Scientist: The target is ribosomal protein L7Ae from Bacillaceae, an RNA-binding protein. Its sequence is: MTASFLSFLGLAARAGRVKTGDDTVLKEMRKGSLHLVIIASDASPNTQKKFRDKSSYYHVPMLIAKDRDSLGQAIGKHSRVIVGVTDKGFANKLISMLDD

The starting design is a 93-residue helical minibinder: SAEIDRIVEEIDRFLSQIWERYMAPYPGAGLAELAIVLRSVPVEDARRIRRQLRRYRRLFRENPELRREYPGAQRAVEQIYELVRRELRRRGQ

Predicted structure:
């Protein structure tokens, strides 16, 4: 595997293009600076619904992928349920990796 | 500032209420689906939504810091306002 979704997410994090946490990611949506939100597949139904609705009216693409431990590990953190990408280029690449 | 943060949090709560009340059967639905759903919203509800969105649009218009810091919220308000305005016009309201 030459490049994986989680490996590329880690690159985005090292480039300073990742935010995590409920309040932080929502604030970035409101600012118009979030280009992708990734929700862990093991997030609660309430969390998934909340971000699905927010993503809809703020026009931010949303992926439900992986799990909180994998997402956290990829970005050099503890487990993370919500990961936001603040760069359009990284966001588009990550989206394309899961469309395949 | 704390004041503009509070304003945008109020706006966010209002948009969430629209989704909770009218978009609940359509998880993940966006503005295209809202345009369709609005055809079934009671006229008094649509008028109330238009009035509140007009108030938020005025807040952005009168507050340069709000526009500068929260263009994402401004865009959401403008887009939803346009959908509600178009539907009320279609109904002659």
């Amino acid at each position: 595997m030459t490049a994986s979704f989680l490996s590329f997410l880690g690159l985005a994090a090292r480039a300073g293009r990742v935010k995590t946490g409920d309040d932080t990611v929502l604030k970035e949506m409101r600012k118009g600076s979030l280009h992708l939100v990734i929700i862990a597949s093991d997030a609660s139904p309430n969390t998934q619904k909340k971000f699905r609705d927010k993503s809809s009216y703020y026009h931010v693409p949303m992926l439900i992928a992986k799990d909180r431990d994998s997402l956290g590990q990829a970005i050099g953190k503890h487990s993370r349920v919500i990961v936001g990408v603040t760069d359009k280029g990284f966001a588009n690449k990550l989206i394309s990796m899961l469309d395949d | 500032s704390a004041e503009i943060d509070r304003i945008v949090e109020e706006i966010d709560r209002f948009l969430s209420q629209i989704w909770e009340r009218y978009m609940a059967p359509y998880p993940g639905a966006g503005l295209a689906e809202l345009a369709i759903v609005l055809r079934s919203v009671p006229v008094e509800d649509a008028r109330r939504i238009r009035r509140q969105l007009r108030r938020y649009r005025r807040l952005f218009r009168e507050n340069p810091e709000l526009r500068r810091e929260y263009p994402g919220a401004q865009r959401a308000v403008e887009q939803i306002y346009e959908l509600v305005r178009r539907e009320l016009r279609r109904r002659g309201q």

Where does it sit?

Colleague: On a mostly helical patch of the target, running from Lys27 to Gly32 and from Arg52 to His59, rich in basic and aromatic side chains. The structures and binding effects here are all computed, with none measured.

Scientist: What does D12W do, in the binder's first helix?

Colleague: It is predicted to impair binding severely. Asp12 forms salt bridges with the target's Arg30 and Lys54 and hydrogen bonds with its Tyr57 and Tyr58. Tryptophan is bulky and uncharged, which probably suits this polar spot poorly, and the mutant has no reliable placement.

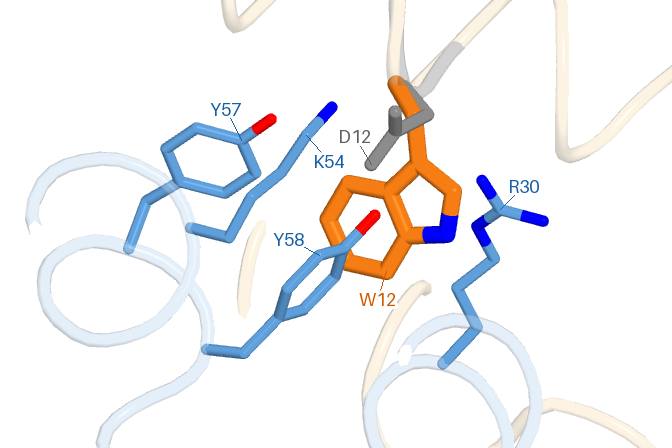
D12W laid onto the template's pose, with the old side chain gray, the new one orange, and target Arg30, Lys54, Tyr57 and Tyr58 blue. The close-ups each come from a single predicted structure, whose polar contacts are dashed; the text follows the consensus of the predictions, so the two can differ.

Scientist: And E9Q with I80Y, in the first and fifth helices?

Colleague: The modelled interaction gets much weaker. Binder Glu9 and Ile80 only graze target Arg30 and Tyr57, respectively, yet the mutant finds no convincing pose. Such marginal contacts don't explain the loss.

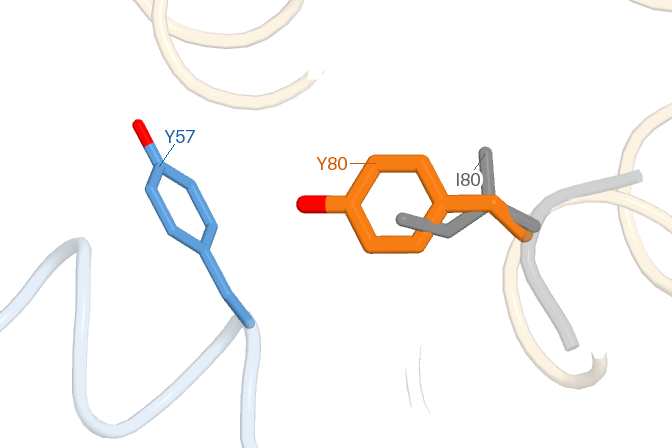
I80Y beside target Tyr57.

Scientist: What about S16E, in the first helix?

Colleague: Predicted binding hardly changes. Serine hydrogen-bonds to target Lys54 and Tyr57, whereas glutamate makes a salt bridge with Lys54 alone. Binder Asp12 also loses its packing on Lys54 and its backbone hydrogen bond to Tyr57, so gains and losses may cancel.

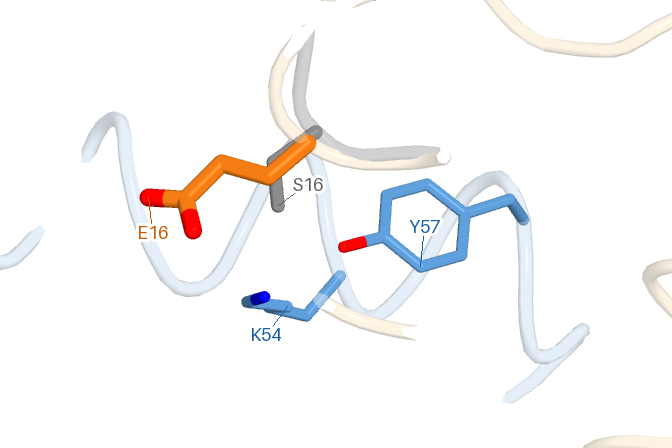
S16E with target Lys54 and Tyr57.

Scientist: D5S and L15I, along that same helix?

Colleague: Together they are predicted to impair binding. Serine drops Asp5's salt bridge to target Lys27, while isoleucine rests on target Tyr57 as leucine does. Asp12's backbone bond to Tyr57 also goes, and binder Trp19 leaves target Ser56. The two mutations' effects can't be separated.

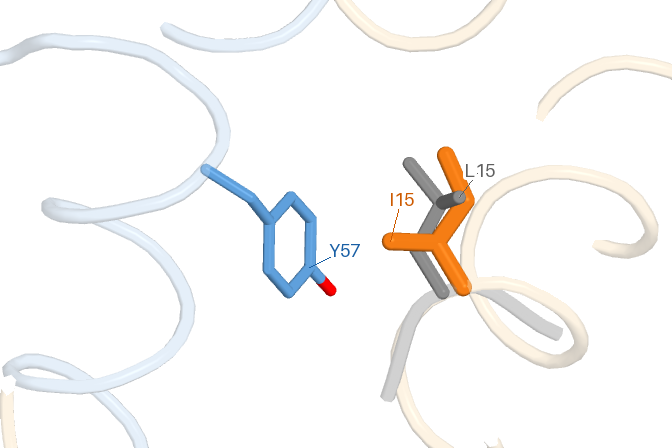
L15I next to target Tyr57.

Scientist: How does D12F fare?

Colleague: The modelled interaction is about as strong as the template's, but the pose differs. In place of aspartate's polar network, phenylalanine lies against target Phe8, Gly89, Phe90 and Lys93. That greasier patch may suit its ring, but this says little for phenylalanine at the original site.

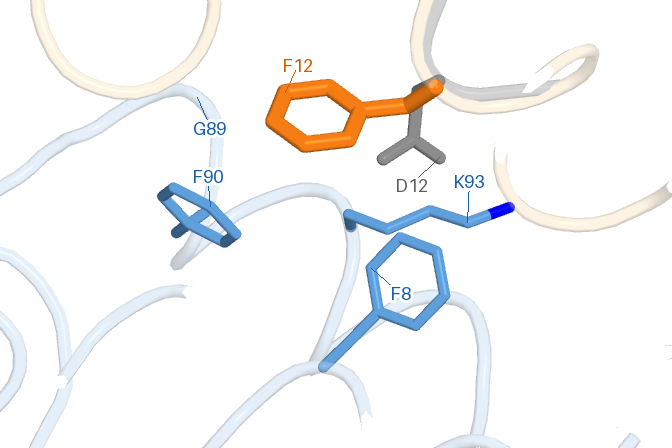
D12F with the template laid onto the new pose, showing target Phe8, Gly89, Phe90 and Lys93.

Scientist: Suppose we pair Y70K, in a loop, with Q79E, in the fifth helix.

Colleague: That is predicted to impair binding greatly. Tyr70 spans target Lys27, Arg30 and Lys31, but lysine keeps only Arg30, and plausibly suffers among like charges. Glutamate loses Gln79's hydrogen bond and packing with target His59. The binder's Asp5 salt bridge disappears too.

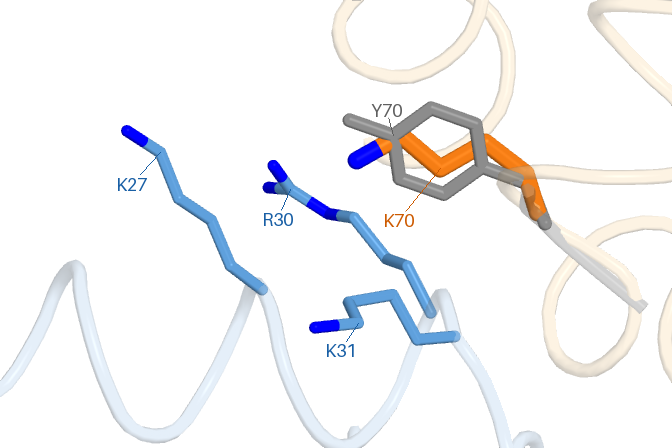
Y70K among target Lys27, Arg30 and Lys31.

Scientist: What happens with D12V plus P71E?

Colleague: A far weaker modelled interaction, with no dependable pose. Valine cannot make Asp12's salt bridges, and glutamate replaces a proline that begins the fifth helix and leans on target Lys31. Either could contribute.

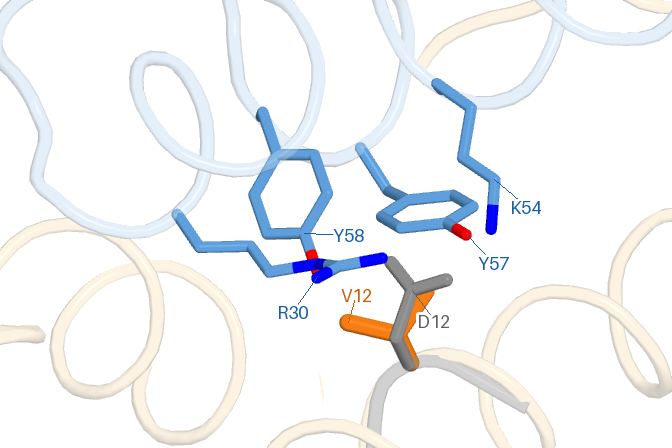
D12V laid onto the template's pose, with target Arg30, Lys54, Tyr57 and Tyr58.

Scientist: And L31R, in the binder's second helix?

Colleague: It leaves predicted binding essentially unchanged. Both side chains lie against target His59, so arginine's long stem can apparently stand in for leucine.

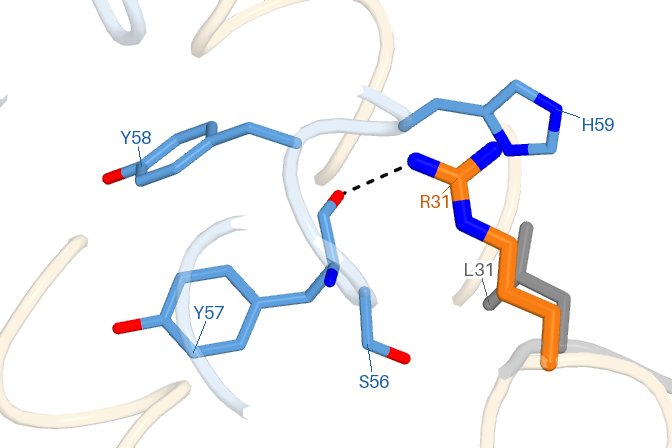
L31R near target Ser56, Tyr57, Tyr58 and His59.

Scientist: What does A73W do, early in the fifth helix?

Colleague: The modelled interaction weakens sharply. Ala73's backbone hydrogen-bonds to the backbone of target Arg30. So close an approach probably leaves no room for tryptophan, and the mutant cannot be placed with confidence.

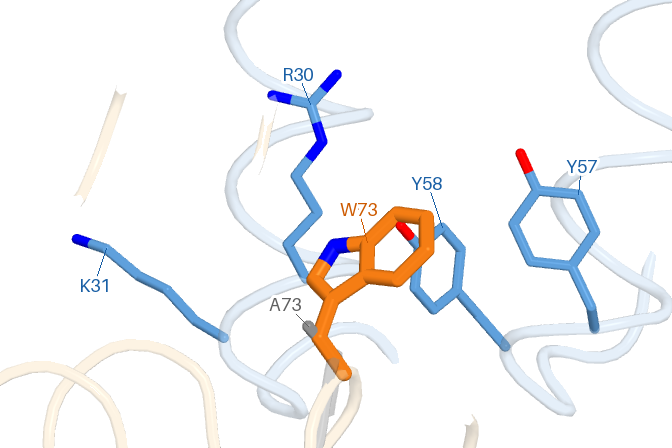
A73W laid onto the template's pose, with target Arg30, Lys31, Tyr57 and Tyr58.

Scientist: How about L15K with Q79Y?

Colleague: The pair is predicted to impair binding heavily. Lysine keeps leucine's contact with target Tyr57, but tyrosine gives up glutamine's hold on His59. Binder Asp12 also stops packing on Arg30 and Lys54 and loses its backbone bond to Tyr57. The added positive charge may disturb that cluster, though it isn't tested alone.

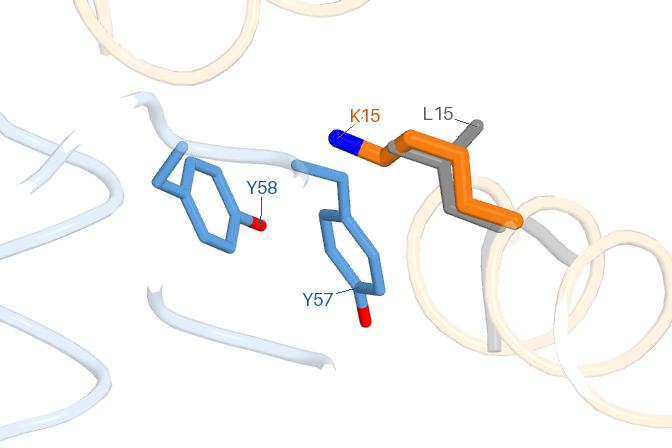
L15K beside target Tyr57 and Tyr58.

Scientist: And E33R, in the second helix?

Colleague: It is predicted to improve binding, and this mutant becomes the template. Neither glutamate nor arginine touches the target steadily, so the contacts offer no explanation. An effect within the binder is conceivable.

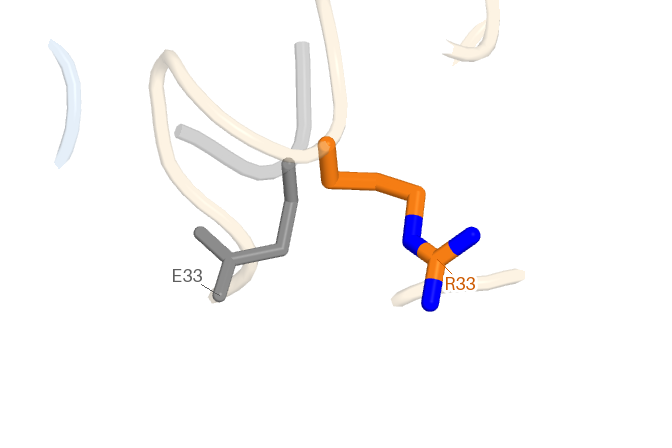
E33R, with no target residue near enough to draw.

Scientist: On that template, what about W19K with A73W?

Colleague: The modelled interaction is much weaker, and the pose is uncertain. Lysine removes the broad ring that Trp19, in the first helix, lays on target Asp53 and Tyr57. But A73W alone has a similar effect on the earlier template, so W19K's own cost is unknown.

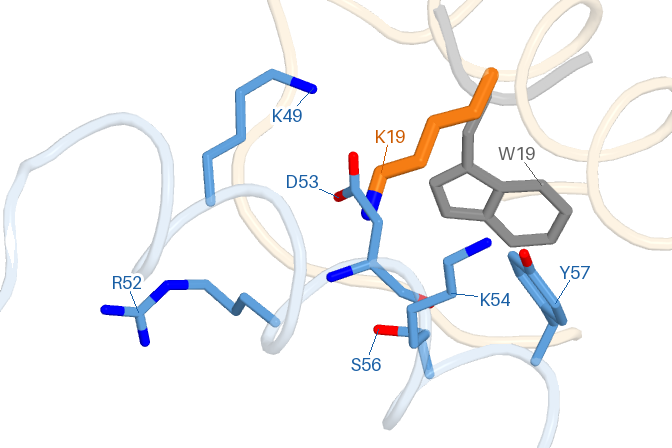
W19K laid onto the template's pose, with target Lys49, Arg52, Asp53, Lys54, Ser56 and Tyr57.

Scientist: E69K and A76M, in the fourth and fifth helices?

Colleague: They are predicted to impair binding by a wide margin. Glu69 rests on target Lys31, whereas lysine sits near target Lys27, where repulsion is likely. Methionine keeps alanine's contacts with target Tyr57 and Tyr58, but its bulk may shift its neighbors. Binder Asp12 stops packing on Tyr58 and Gln79 on His59, though binder Gly30 gains a backbone hydrogen bond to target Ser56.

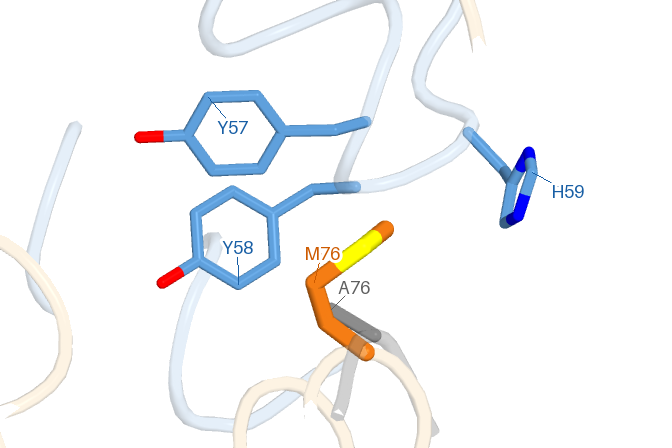
A76M with target Tyr57, Tyr58 and His59.

Scientist: What about S16D with Q79R?

Colleague: The modelled interaction gets stronger, and both mutations join E33R in the template. Aspartate turns serine's hydrogen bond with target Lys54 into a salt bridge, keeps the bond to Tyr57 and packs against it. Its shorter reach may fit better than glutamate's. Arginine retains glutamine's packing on His59, without the hydrogen bond. Meanwhile, Asp5 loses its salt bridge, and Asp12 loses its packing on Lys54 and a hydrogen bond to Tyr57. Neither mutation can take the credit alone.

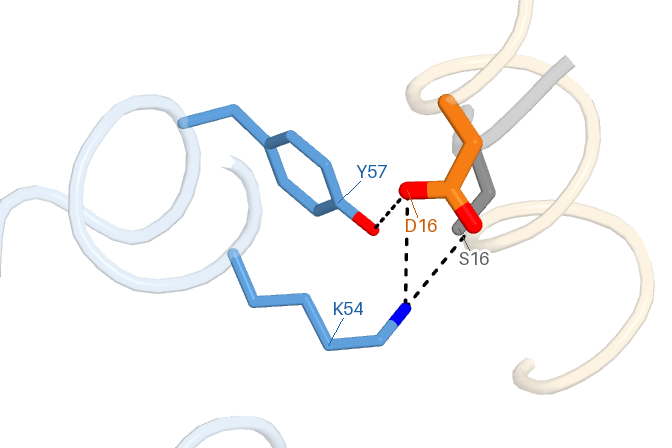
S16D with target Lys54 and Tyr57.

Scientist: And E9R, in the first helix?

Colleague: Predicted binding stays about level. Either side chain merely brushes target Arg30, which may be why reversing the charge matters little.

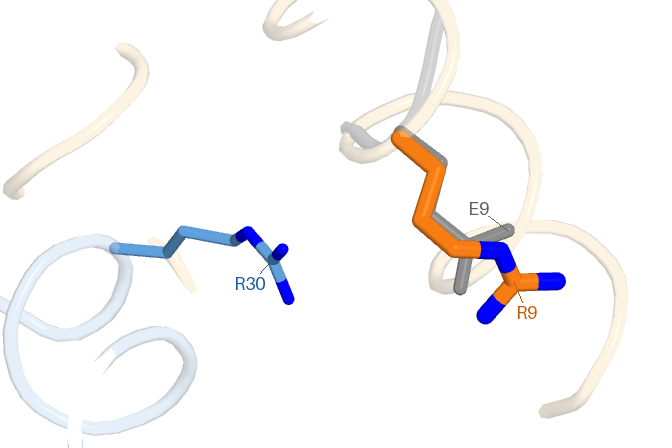
E9R near target Arg30.

Scientist: What does P71Y do?

Colleague: It is predicted to impair binding. Proline sits against target Lys31, while tyrosine only skims Arg30 and Lys31. Binder Glu69 gains a salt bridge with Lys31, but Trp19 loses a hydrogen bond to Ser56. The compact proline probably fits this helix start better.

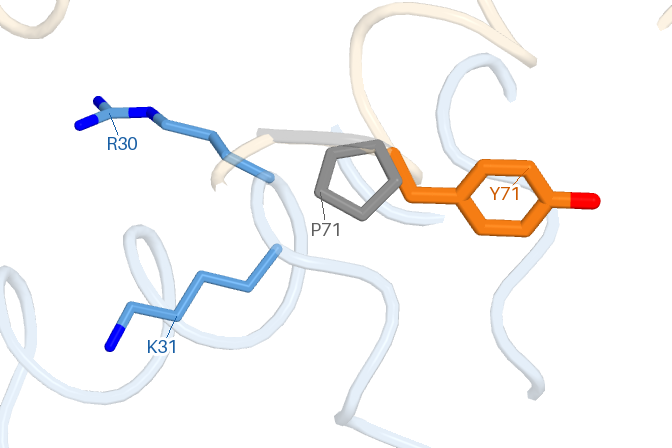
P71Y with target Arg30 and Lys31.

Scientist: Which design comes out best overall?

Colleague: The template carrying S16D, E33R and Q79R. It is predicted to bind far better than the start, with a confidently modelled interface. Its sequence is: SAEIDRIVEEIDRFLDQIWERYMAPYPGAGLARLAIVLRSVPVEDARRIRRQLRRYRRLFRENPELRREYPGAQRAVERIYELVRRELRRRGQ

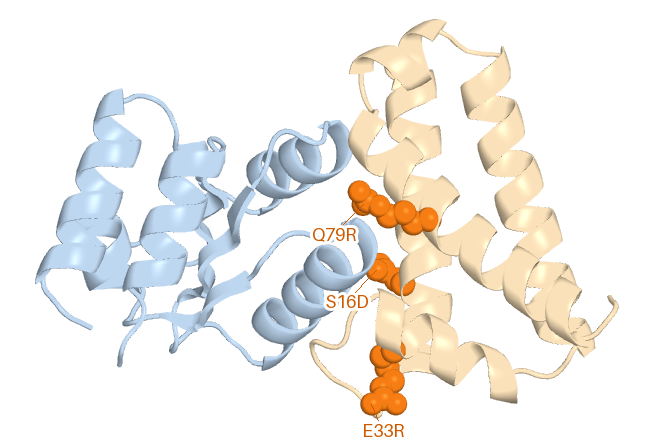
The final complex, with the target pale blue, the binder pale orange, and side chains that differ from the start as orange spheres.

Scientist: So what does this target want from a binder?

Colleague: The predictions favor short acidic side chains at binder positions 12 and 16, facing the target's Arg30, Lys54 and tyrosines. Around them, binder Val8 covers Arg30, and Leu15 and Trp19 cover Tyr57, while the backbone of binder Ala29 bonds to Ser56.

Across the interface, they favor binder Tyr70 and Pro71 against the target's basic stretch, and small residues at 72 and 73, whose backbones bond to Arg30. Binder Ala76 fits against Tyr58, and arginine or glutamine at 79 reaches His59. Arginine is also preferred at binder position 33, for unclear reasons, while positions 9 and 31 tolerate it.

Avoid tryptophan at 12 or 73, tyrosine at 71, and losing Asp12 if this pose is to be kept. Lysine at 15, 69 or 70 also looks unfavorable near the target's positive charges, though that evidence comes only from paired mutations.